# A nanobody against a Bacteroidaceae DUF4248 protein

The starting design is a nanobody that sits against a mostly helical surface of a DUF4248 domain-containing protein from Bacteroidaceae. All structures and binding effects described here are predicted by computer, not measured at the bench.

Target: MIVDEEKFVIKAYLKADLARLYSPNLPAGYAMCKLRSWIRRNKELHAHMYEGGEGKGDHSYTRRQVRLIFEYLGEP

Starting nanobody: QVQLQESGGGLVQAGGSLRLSCAASGSISSINMIDWDRQAPGKQRELVATIDRDGYTYYADSVKGRFTISRDNAKNTVYLQMNSLKPEDTAVYYCNARIFIRPPVELNYWGQGTQVTVSS

This is the structural model for those sequences.
Amino acid sequence: MIVDEEKFVIKAYLKADLARLYSPNLPAGYAMCKLRSWIRRNKELHAHMYEGGEGKGDHSYTRRQVRLIFEYLGEP
Amino acid sequence: QVQLQESGGGLVQAGGSLRLSCAASGSISSINMIDWDRQAPGKQRELVATIDRDGYTYYADSVKGRFTISRDNAKNTVYLQMNSLKPEDTAVYYCNARIFIRPPVELNYWGQGTQVTVSS
């Protein structure tokens, strides 16, 4: 039996959009700073974040990066 | 437990400067983010600035270019340098320490606040 629930989808996101999913009650810029701090705190996650050639200045996380964030930090 | 003590508030004329200090009872190197918030009478508390363990910062638009947050790990202290102060900056300023435990769990510790009053 399939249970119908609203689900987080692993896909590319604007960094602000993903951050607001993790911190919906914070200003977007602060939410982005906080998500980045969680990522950098997790050494293993941070080590893998840019292996796909992604830029730290990019406005979006790629699907690959979002999967990593989900695997290490959990669903928003 | 982390205890935070703000200091450096006071009365200053518009255009002046103040430096706030937030001294922590434990090592600030274990604190993942330290924020400065402010609250004017009758208004909601608002974020002013934040700094993480690596020195990355975020500022509210209302203070960008005028305020600078910094940290000194040896002194277990975070500073807020406030330049070009305006009457609109009048508020009680609070520091807040966030300690990341494991997602989504974090701890928050607040200081008692320090009053900043900017006269025209």

Numbering runs sequentially along each chain, with no antibody scheme. Binder M33, D35, L47, T50, Y58 and R98 surround target Y30. In CDR3, F100 lies across target K34, S37, W38 and R41, while P103 rests on target W38 and L73. Binder D54 and E106 form salt bridges with target R40 and K34, respectively.

Each mutant is built on and compared with the template, the best design so far. Mutations always refer to the binder.

## CDR2 and CDR3 along the target's helical face

D54L, in CDR2, is predicted to bind more weakly. Leucine still packs against target R40 but cannot form the aspartate's salt bridge, and here that packing seems a poor substitute.

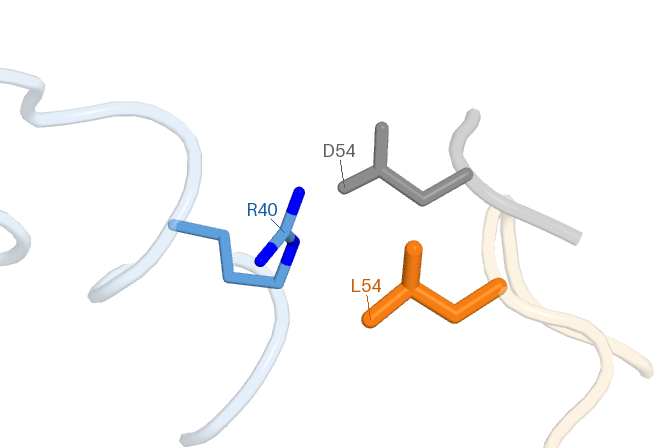
D54L beside target R40, with the old side chain gray, the new one orange and target residues blue. The close-ups each come from a single predicted structure, whose polar contacts are dashed; only those that persist from model to model count as bonds in the text.

F100L+I101W, in CDR3, leaves predicted affinity about the same. Leucine keeps target K34 and W38 but gives up S37 and R41, while tryptophan packs on R41, which isoleucine only grazed. Binder S30 and N32 gain hydrogen bonds to R41, and binder D52 trades target S37 for a salt bridge with R36. Gains and losses may cancel, and the template stays.

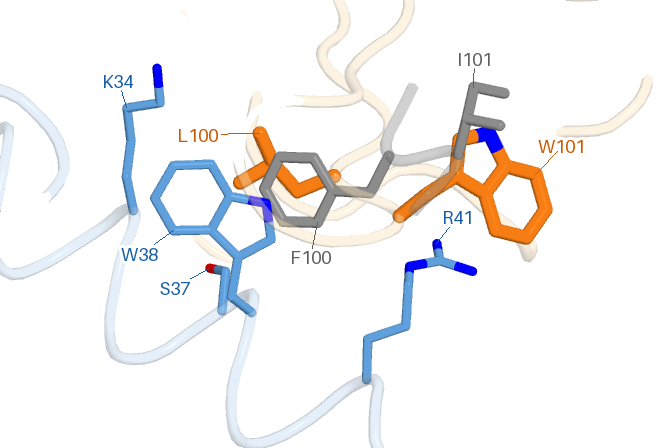
F100L+I101W with target K34, S37, W38 and R41.

D54N+Y56R+I101Y is predicted to be severely damaging, and no reliable binding pose emerges. Removing an acid and adding an arginine beside target R40 could turn attraction into repulsion, though the three mutations cannot be separated.

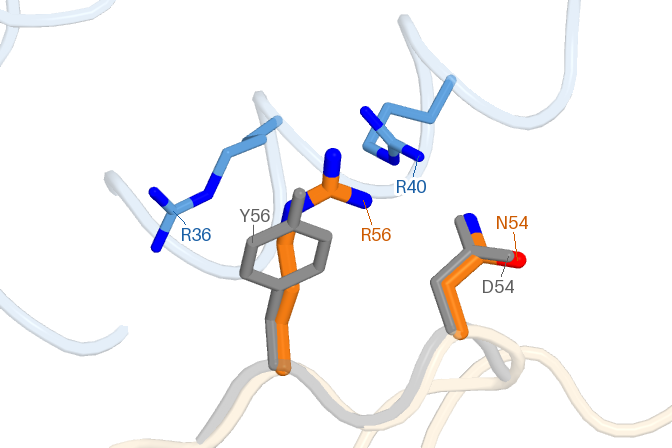
Y56R and D54N, overlaid on the template's pose, near target R36 and R40.

With T50S+Y58E+F100L, the modelled interaction gets weaker. Glutamate forms salt bridges with target R36 and R40, but the tyrosine's packing on G29, Y30 and C33 is gone. Serine loses target Y30, and leucine loses K34. The pose shifts, bringing binder D37 to Y30 and pulling binder M33 off Y30, C33 and K34. The new charge pairs apparently cannot repay the lost packing.

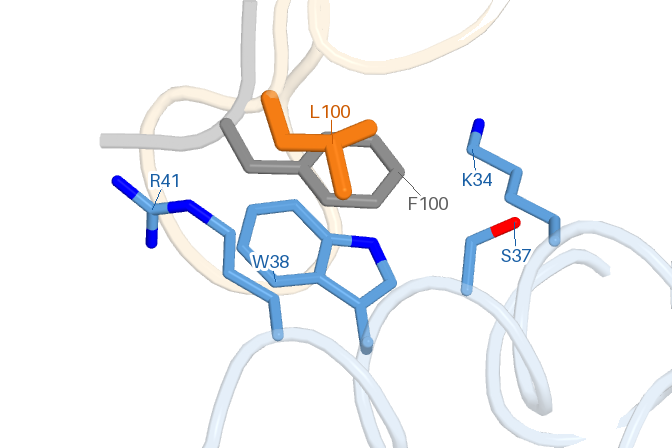
F100L with target K34, S37, W38 and R41.

F100V alone sharply lowers predicted affinity and leaves no dependable pose. Valine is short and branches next to the backbone, so it may miss the surface around target K34 and W38 that both phenylalanine and leucine reach.

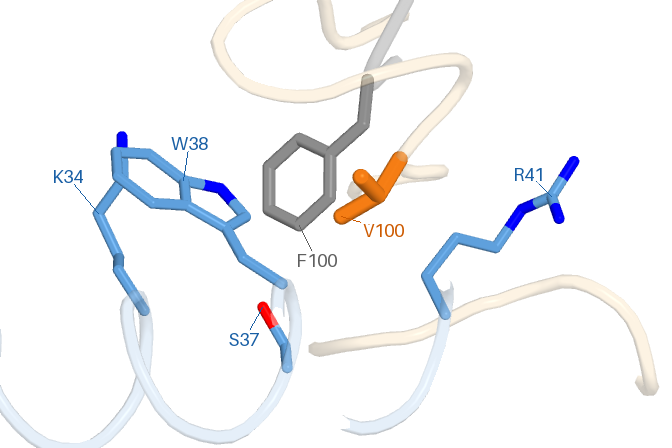
F100V beside target K34, S37, W38 and R41.

## CDR3 from its base to its tip

R98K is predicted to bind more tightly and becomes the template. Arginine hydrogen-bonded to and packed on target Y30, but also held its positive charge near target K34. Lysine only brushes Y30 and, though also positive, avoids that close approach, which may explain the gain. Meanwhile, binder D54 adds packing on target R40, and Y56 moves from R40 to R36.

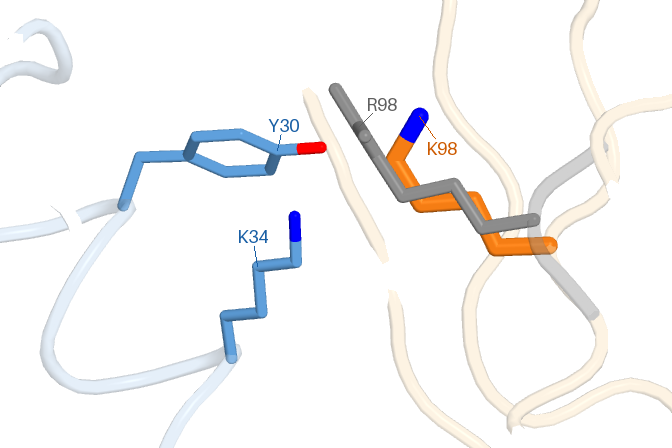
R98K with target Y30 and K34.

Predicted affinity increases with R102P+P104L, and both mutations are carried forward. R102 hardly touched target W38, whereas proline packs on R41. P104 had no steady contact, whereas leucine reaches target Y22, W38 and L73, although binder P103 loses W38. Covering this hydrophobic patch is a plausible benefit, but neither mutation is tested alone.

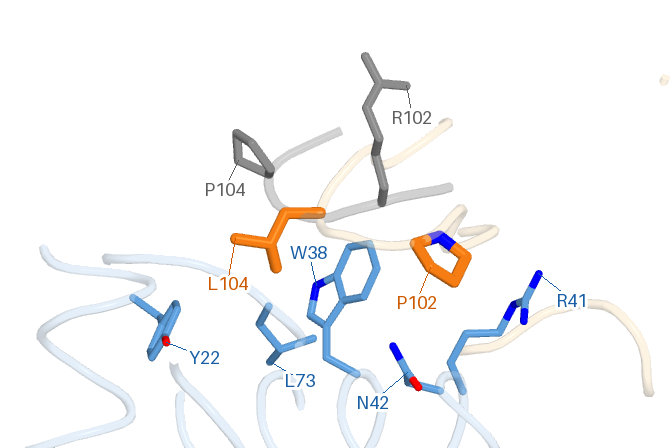
P104L and R102P with target Y22, W38, R41, N42 and L73.

## CDR1 and its neighbouring loops

D35F, in CDR1, is predicted to bind far more weakly, with no credible pose. The aspartate packed on target Y30 and hydrogen-bonded to it. A phenyl ring cannot make that bond and is probably too bulky for the space.

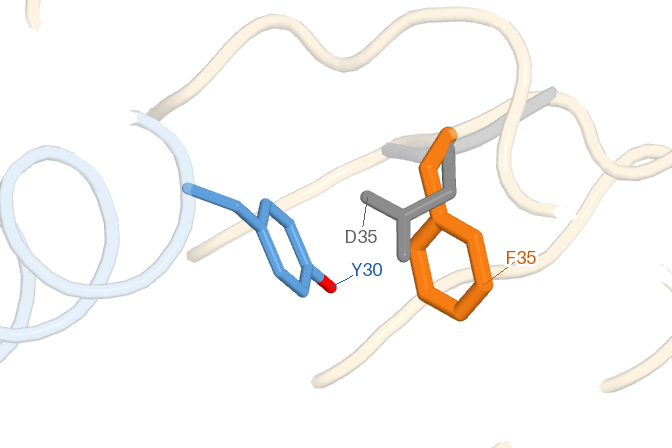
D35F, overlaid on the template's pose, beside target Y30.

N32D+D54P+Y56V is predicted to be advantageous and becomes the template. Position 32 exchanges a backbone hydrogen bond to target S37 for a salt bridge with R41. Proline keeps the packing on target R40 without the salt bridge, and valine scarcely reaches R36. Binder S30, M33 and K98 gain contacts with target R41, C33 and Y30, respectively. The acid at 54 is thus dispensable in this combination, perhaps because another arginine now has a partner.

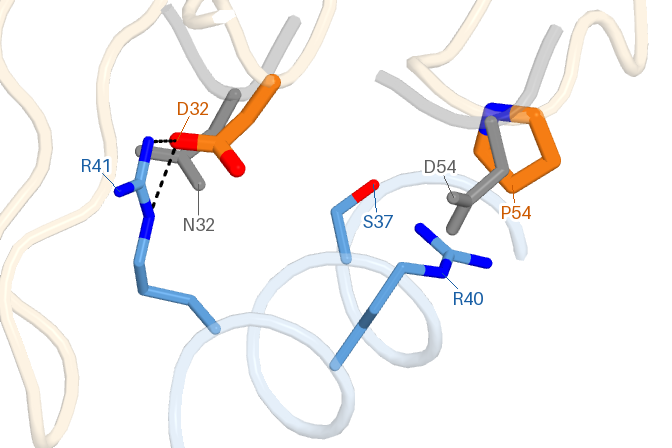
N32D and D54P with target S37, R40 and R41.

For D35E+T50R+E106D, predicted affinity is much lower and no convincing pose is found. Binder D35 and T50 both sat against target Y30, where longer side chains may cause crowding. The acid that paired with target K34 is also shortened, so the cause remains uncertain.

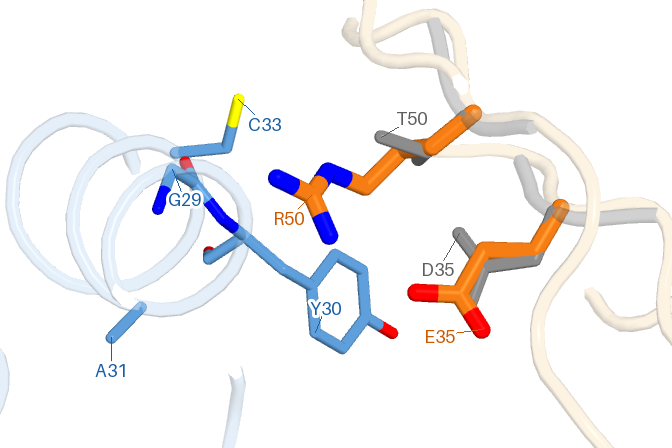
D35E and T50R, overlaid on the template's pose, near target G29, Y30, A31 and C33.

## The CDR3 contacts with target K34 and W38

L104I+V105Y+E106D is predicted to bind more weakly. Isoleucine keeps target W38 and L73 but misses Y22. Tyrosine, like the valine before it, only skims W38, and aspartate preserves the salt bridge with target K34. Reduced coverage of the hydrophobic patch may contribute, though no mutation is isolated.

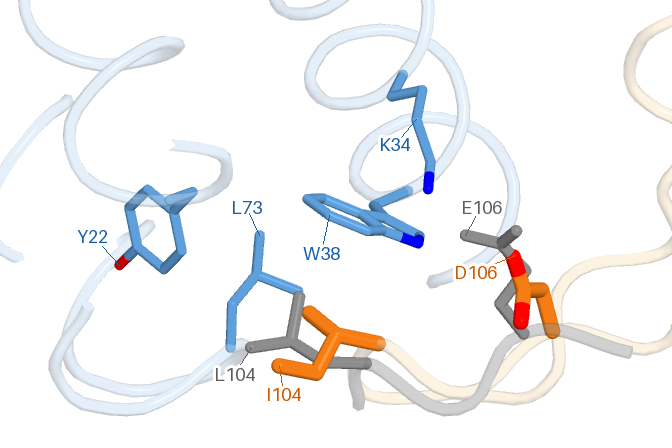
L104I and E106D with target Y22, K34, W38 and L73.

D32W+E106M makes the modelled interaction far weaker, and the binder finds no trustworthy pose. These acids paired with target R41 and K34, respectively. Neither uncharged replacement can do so, which likely matters on such a basic surface.

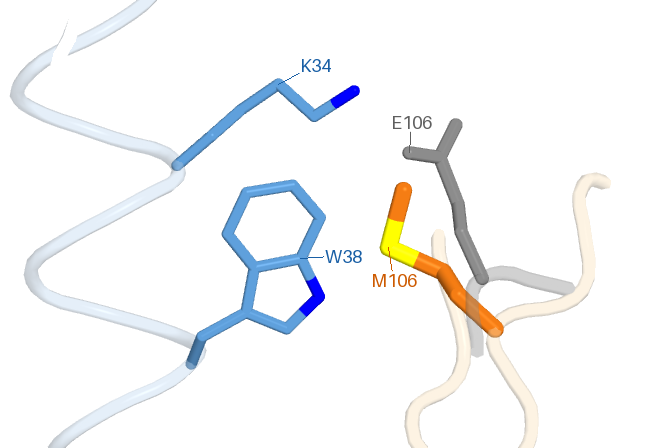
E106M, overlaid on the template's pose, near target K34 and W38.

## The CDR2 edge beside target G29 and R36

V56Y is predicted to be tolerated, with essentially no change, and the template stays. Both residues make only glancing contact with target R36, so side-chain size seems to matter little here.

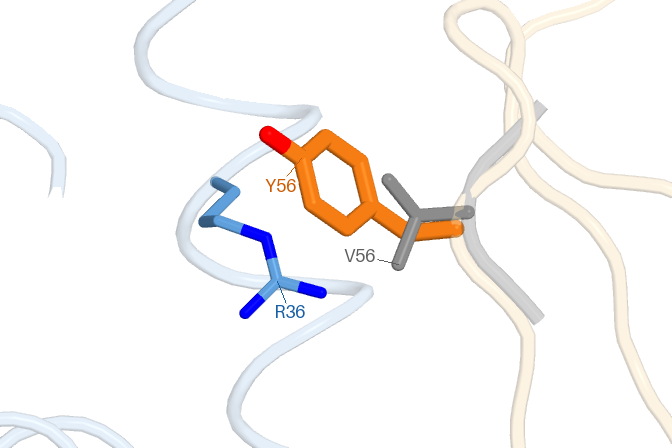
V56Y beside target R36.

Predicted affinity decreases steeply with Y58R+V105T. Arginine packs on target G29 and C33, but loses Y30 and brings a positive charge close to R36. Threonine remains as marginal to target W38 as valine was. Binder M33 and F100 also lose target S37 and R41, respectively. Position 58 is the likelier cause.

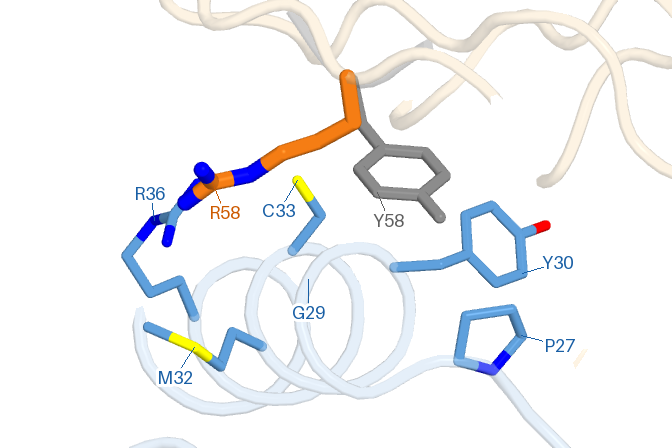
Y58R with target P27, G29, Y30, C33 and R36.

Y58K by itself is predicted to be highly damaging, leaving no reliable pose. A flexible, charged chain probably cannot replace the flat ring against target G29 and Y30, and nearby R36 may repel it.

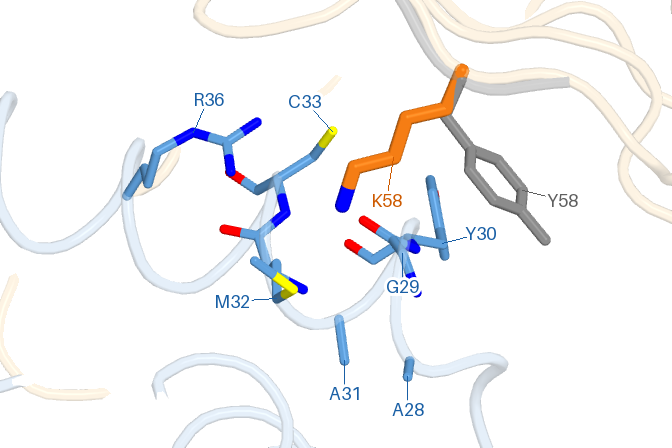
Y58K, overlaid on the template's pose, near target G29, Y30, C33 and R36.

## Position 100 and the surrounding loops

With V56Y+F100L+P102R, the modelled interaction gets stronger, and this mutant becomes the template. The restored Y56 now packs on target R36. Leucine retains target K34, S37 and the backbone hydrogen bond to R41, but not the ring's packing on W38 and R41. The restored R102 trades packing on target R41 and N42 for a backbone hydrogen bond to W38.

Elsewhere, binder D32, Y58 and K98 gain packing on target S37, P27 and K34, respectively, while L104 loses Y22. V56Y was neutral alone and F100L appeared in mutants with no predicted gain, so the benefit may depend on the combination.

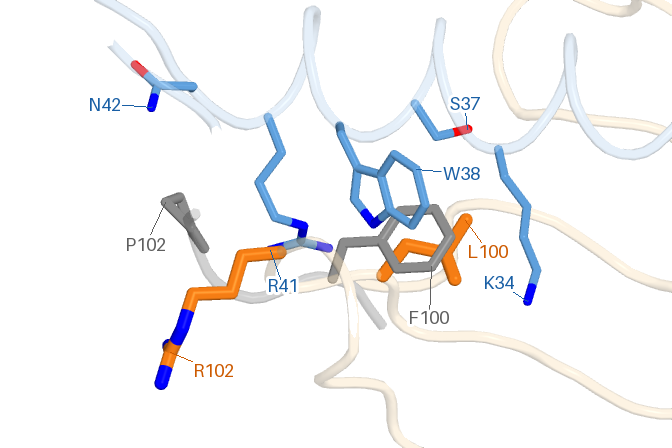
F100L and P102R with target K34, S37, W38, R41 and N42.

D52P+P54Y+L100K is predicted to bind much more weakly, with no settled pose. It removes the salt bridge to target R36, replaces the proline against R40 and puts a positive charge near K34 and R41. Moving a proline could also reshape CDR2, so several causes are possible.

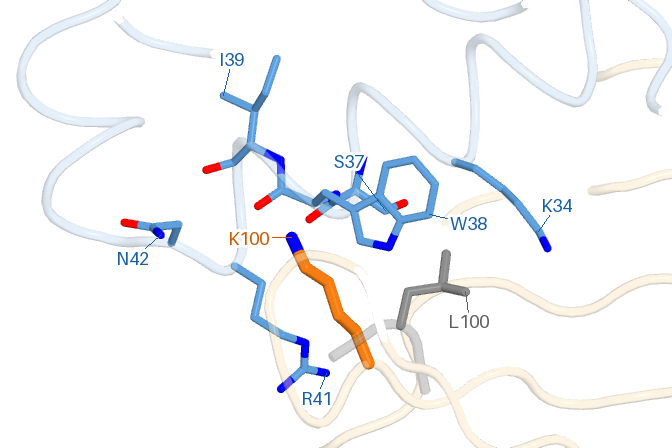
L100K, overlaid on the template's pose, near target K34, S37, W38 and R41.

R53K+L100D+E106N brings a large drop in predicted affinity. Position 53 stays positive, now near target R40 instead of R41. Aspartate gains a salt bridge with target K34 and a hydrogen bond to W38, but loses leucine's contacts with S37 and R41. Asparagine gives up the original K34 salt bridge. Moving the acid onto a site suited to hydrophobic packing appears to be a poor exchange.

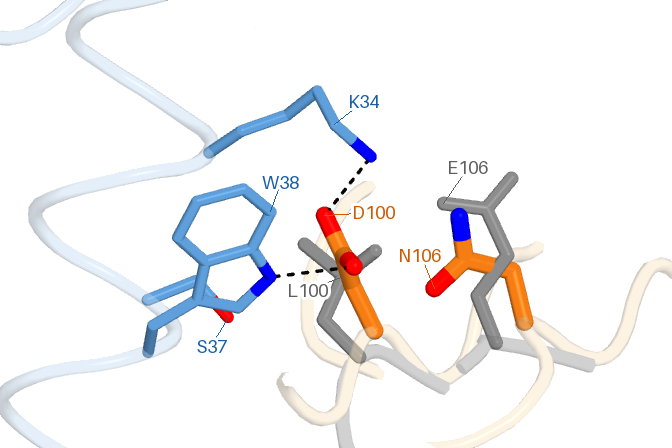
L100D and E106N with target K34, S37 and W38.

For Y58F+R102F, predicted affinity is far lower. F58 packs on target P27, G29 and Y30 just as tyrosine did. F102 loses the backbone hydrogen bond to target W38 and merely grazes Y72, while neighbouring contacts reshuffle. Proline at 102 managed without that bond, so the contacts do not explain so large a loss.

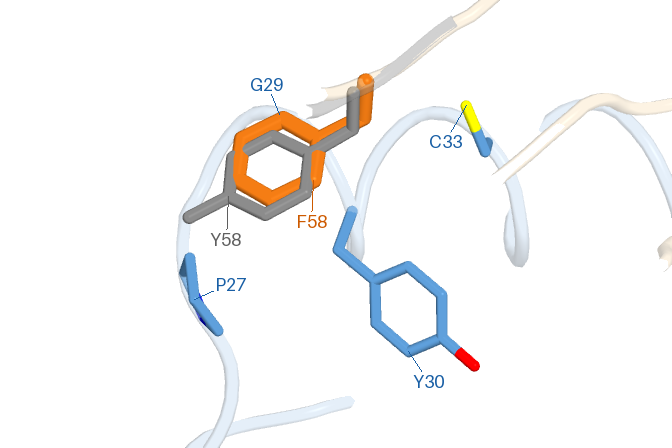
Y58F with target P27, G29, Y30 and C33.

## What this target wants from a binder

The best design carries N32D+D54P+R98K+F100L+P104L and is predicted to bind far more tightly than the start, with a confidently modelled interface.

Final nanobody: QVQLQESGGGLVQAGGSLRLSCAASGSISSIDMIDWDRQAPGKQRELVATIDRPGYTYYADSVKGRFTISRDNAKNTVYLQMNSLKPEDTAVYYCNAKILIRPLVELNYWGQGTQVTVSS

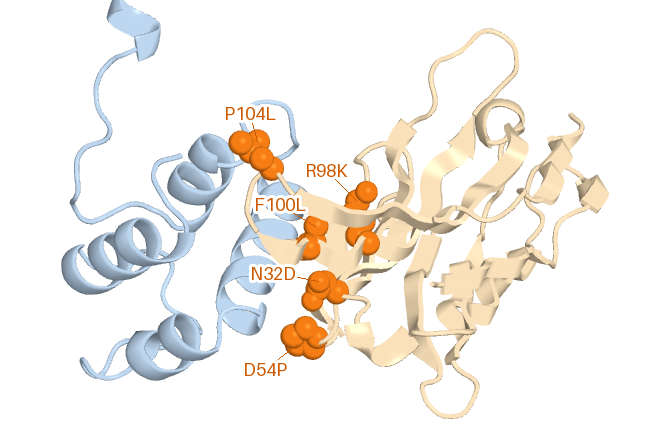
The final complex, with the target pale blue, the binder pale orange and side chains that differ from the start as orange spheres.

The predictions favor a close fit around target Y30, supplied by binder M33, L47, T50, a small hydrogen-bonding D35 and tyrosine at 58. They favor acids facing the target's basic residues: D32 to R41, D52 to R36 and E106 to K34. Lysine is preferred to arginine at 98, and leucine or phenylalanine suits 100. Binder P103 covers target Y22, W38 and L73; the neighbouring L104 arrived in a favorable pair of mutations but has no steady contact in the final model. Position 56 accepts tyrosine or valine.

The predictions argue against bulk at 35, charge at 58 and valine at 100. More tentatively, since the evidence comes from combined mutations, they disfavor charge at 100 and loss of the acids at 32, 52 and 106. New salt bridges do not appear to compensate for lost central packing.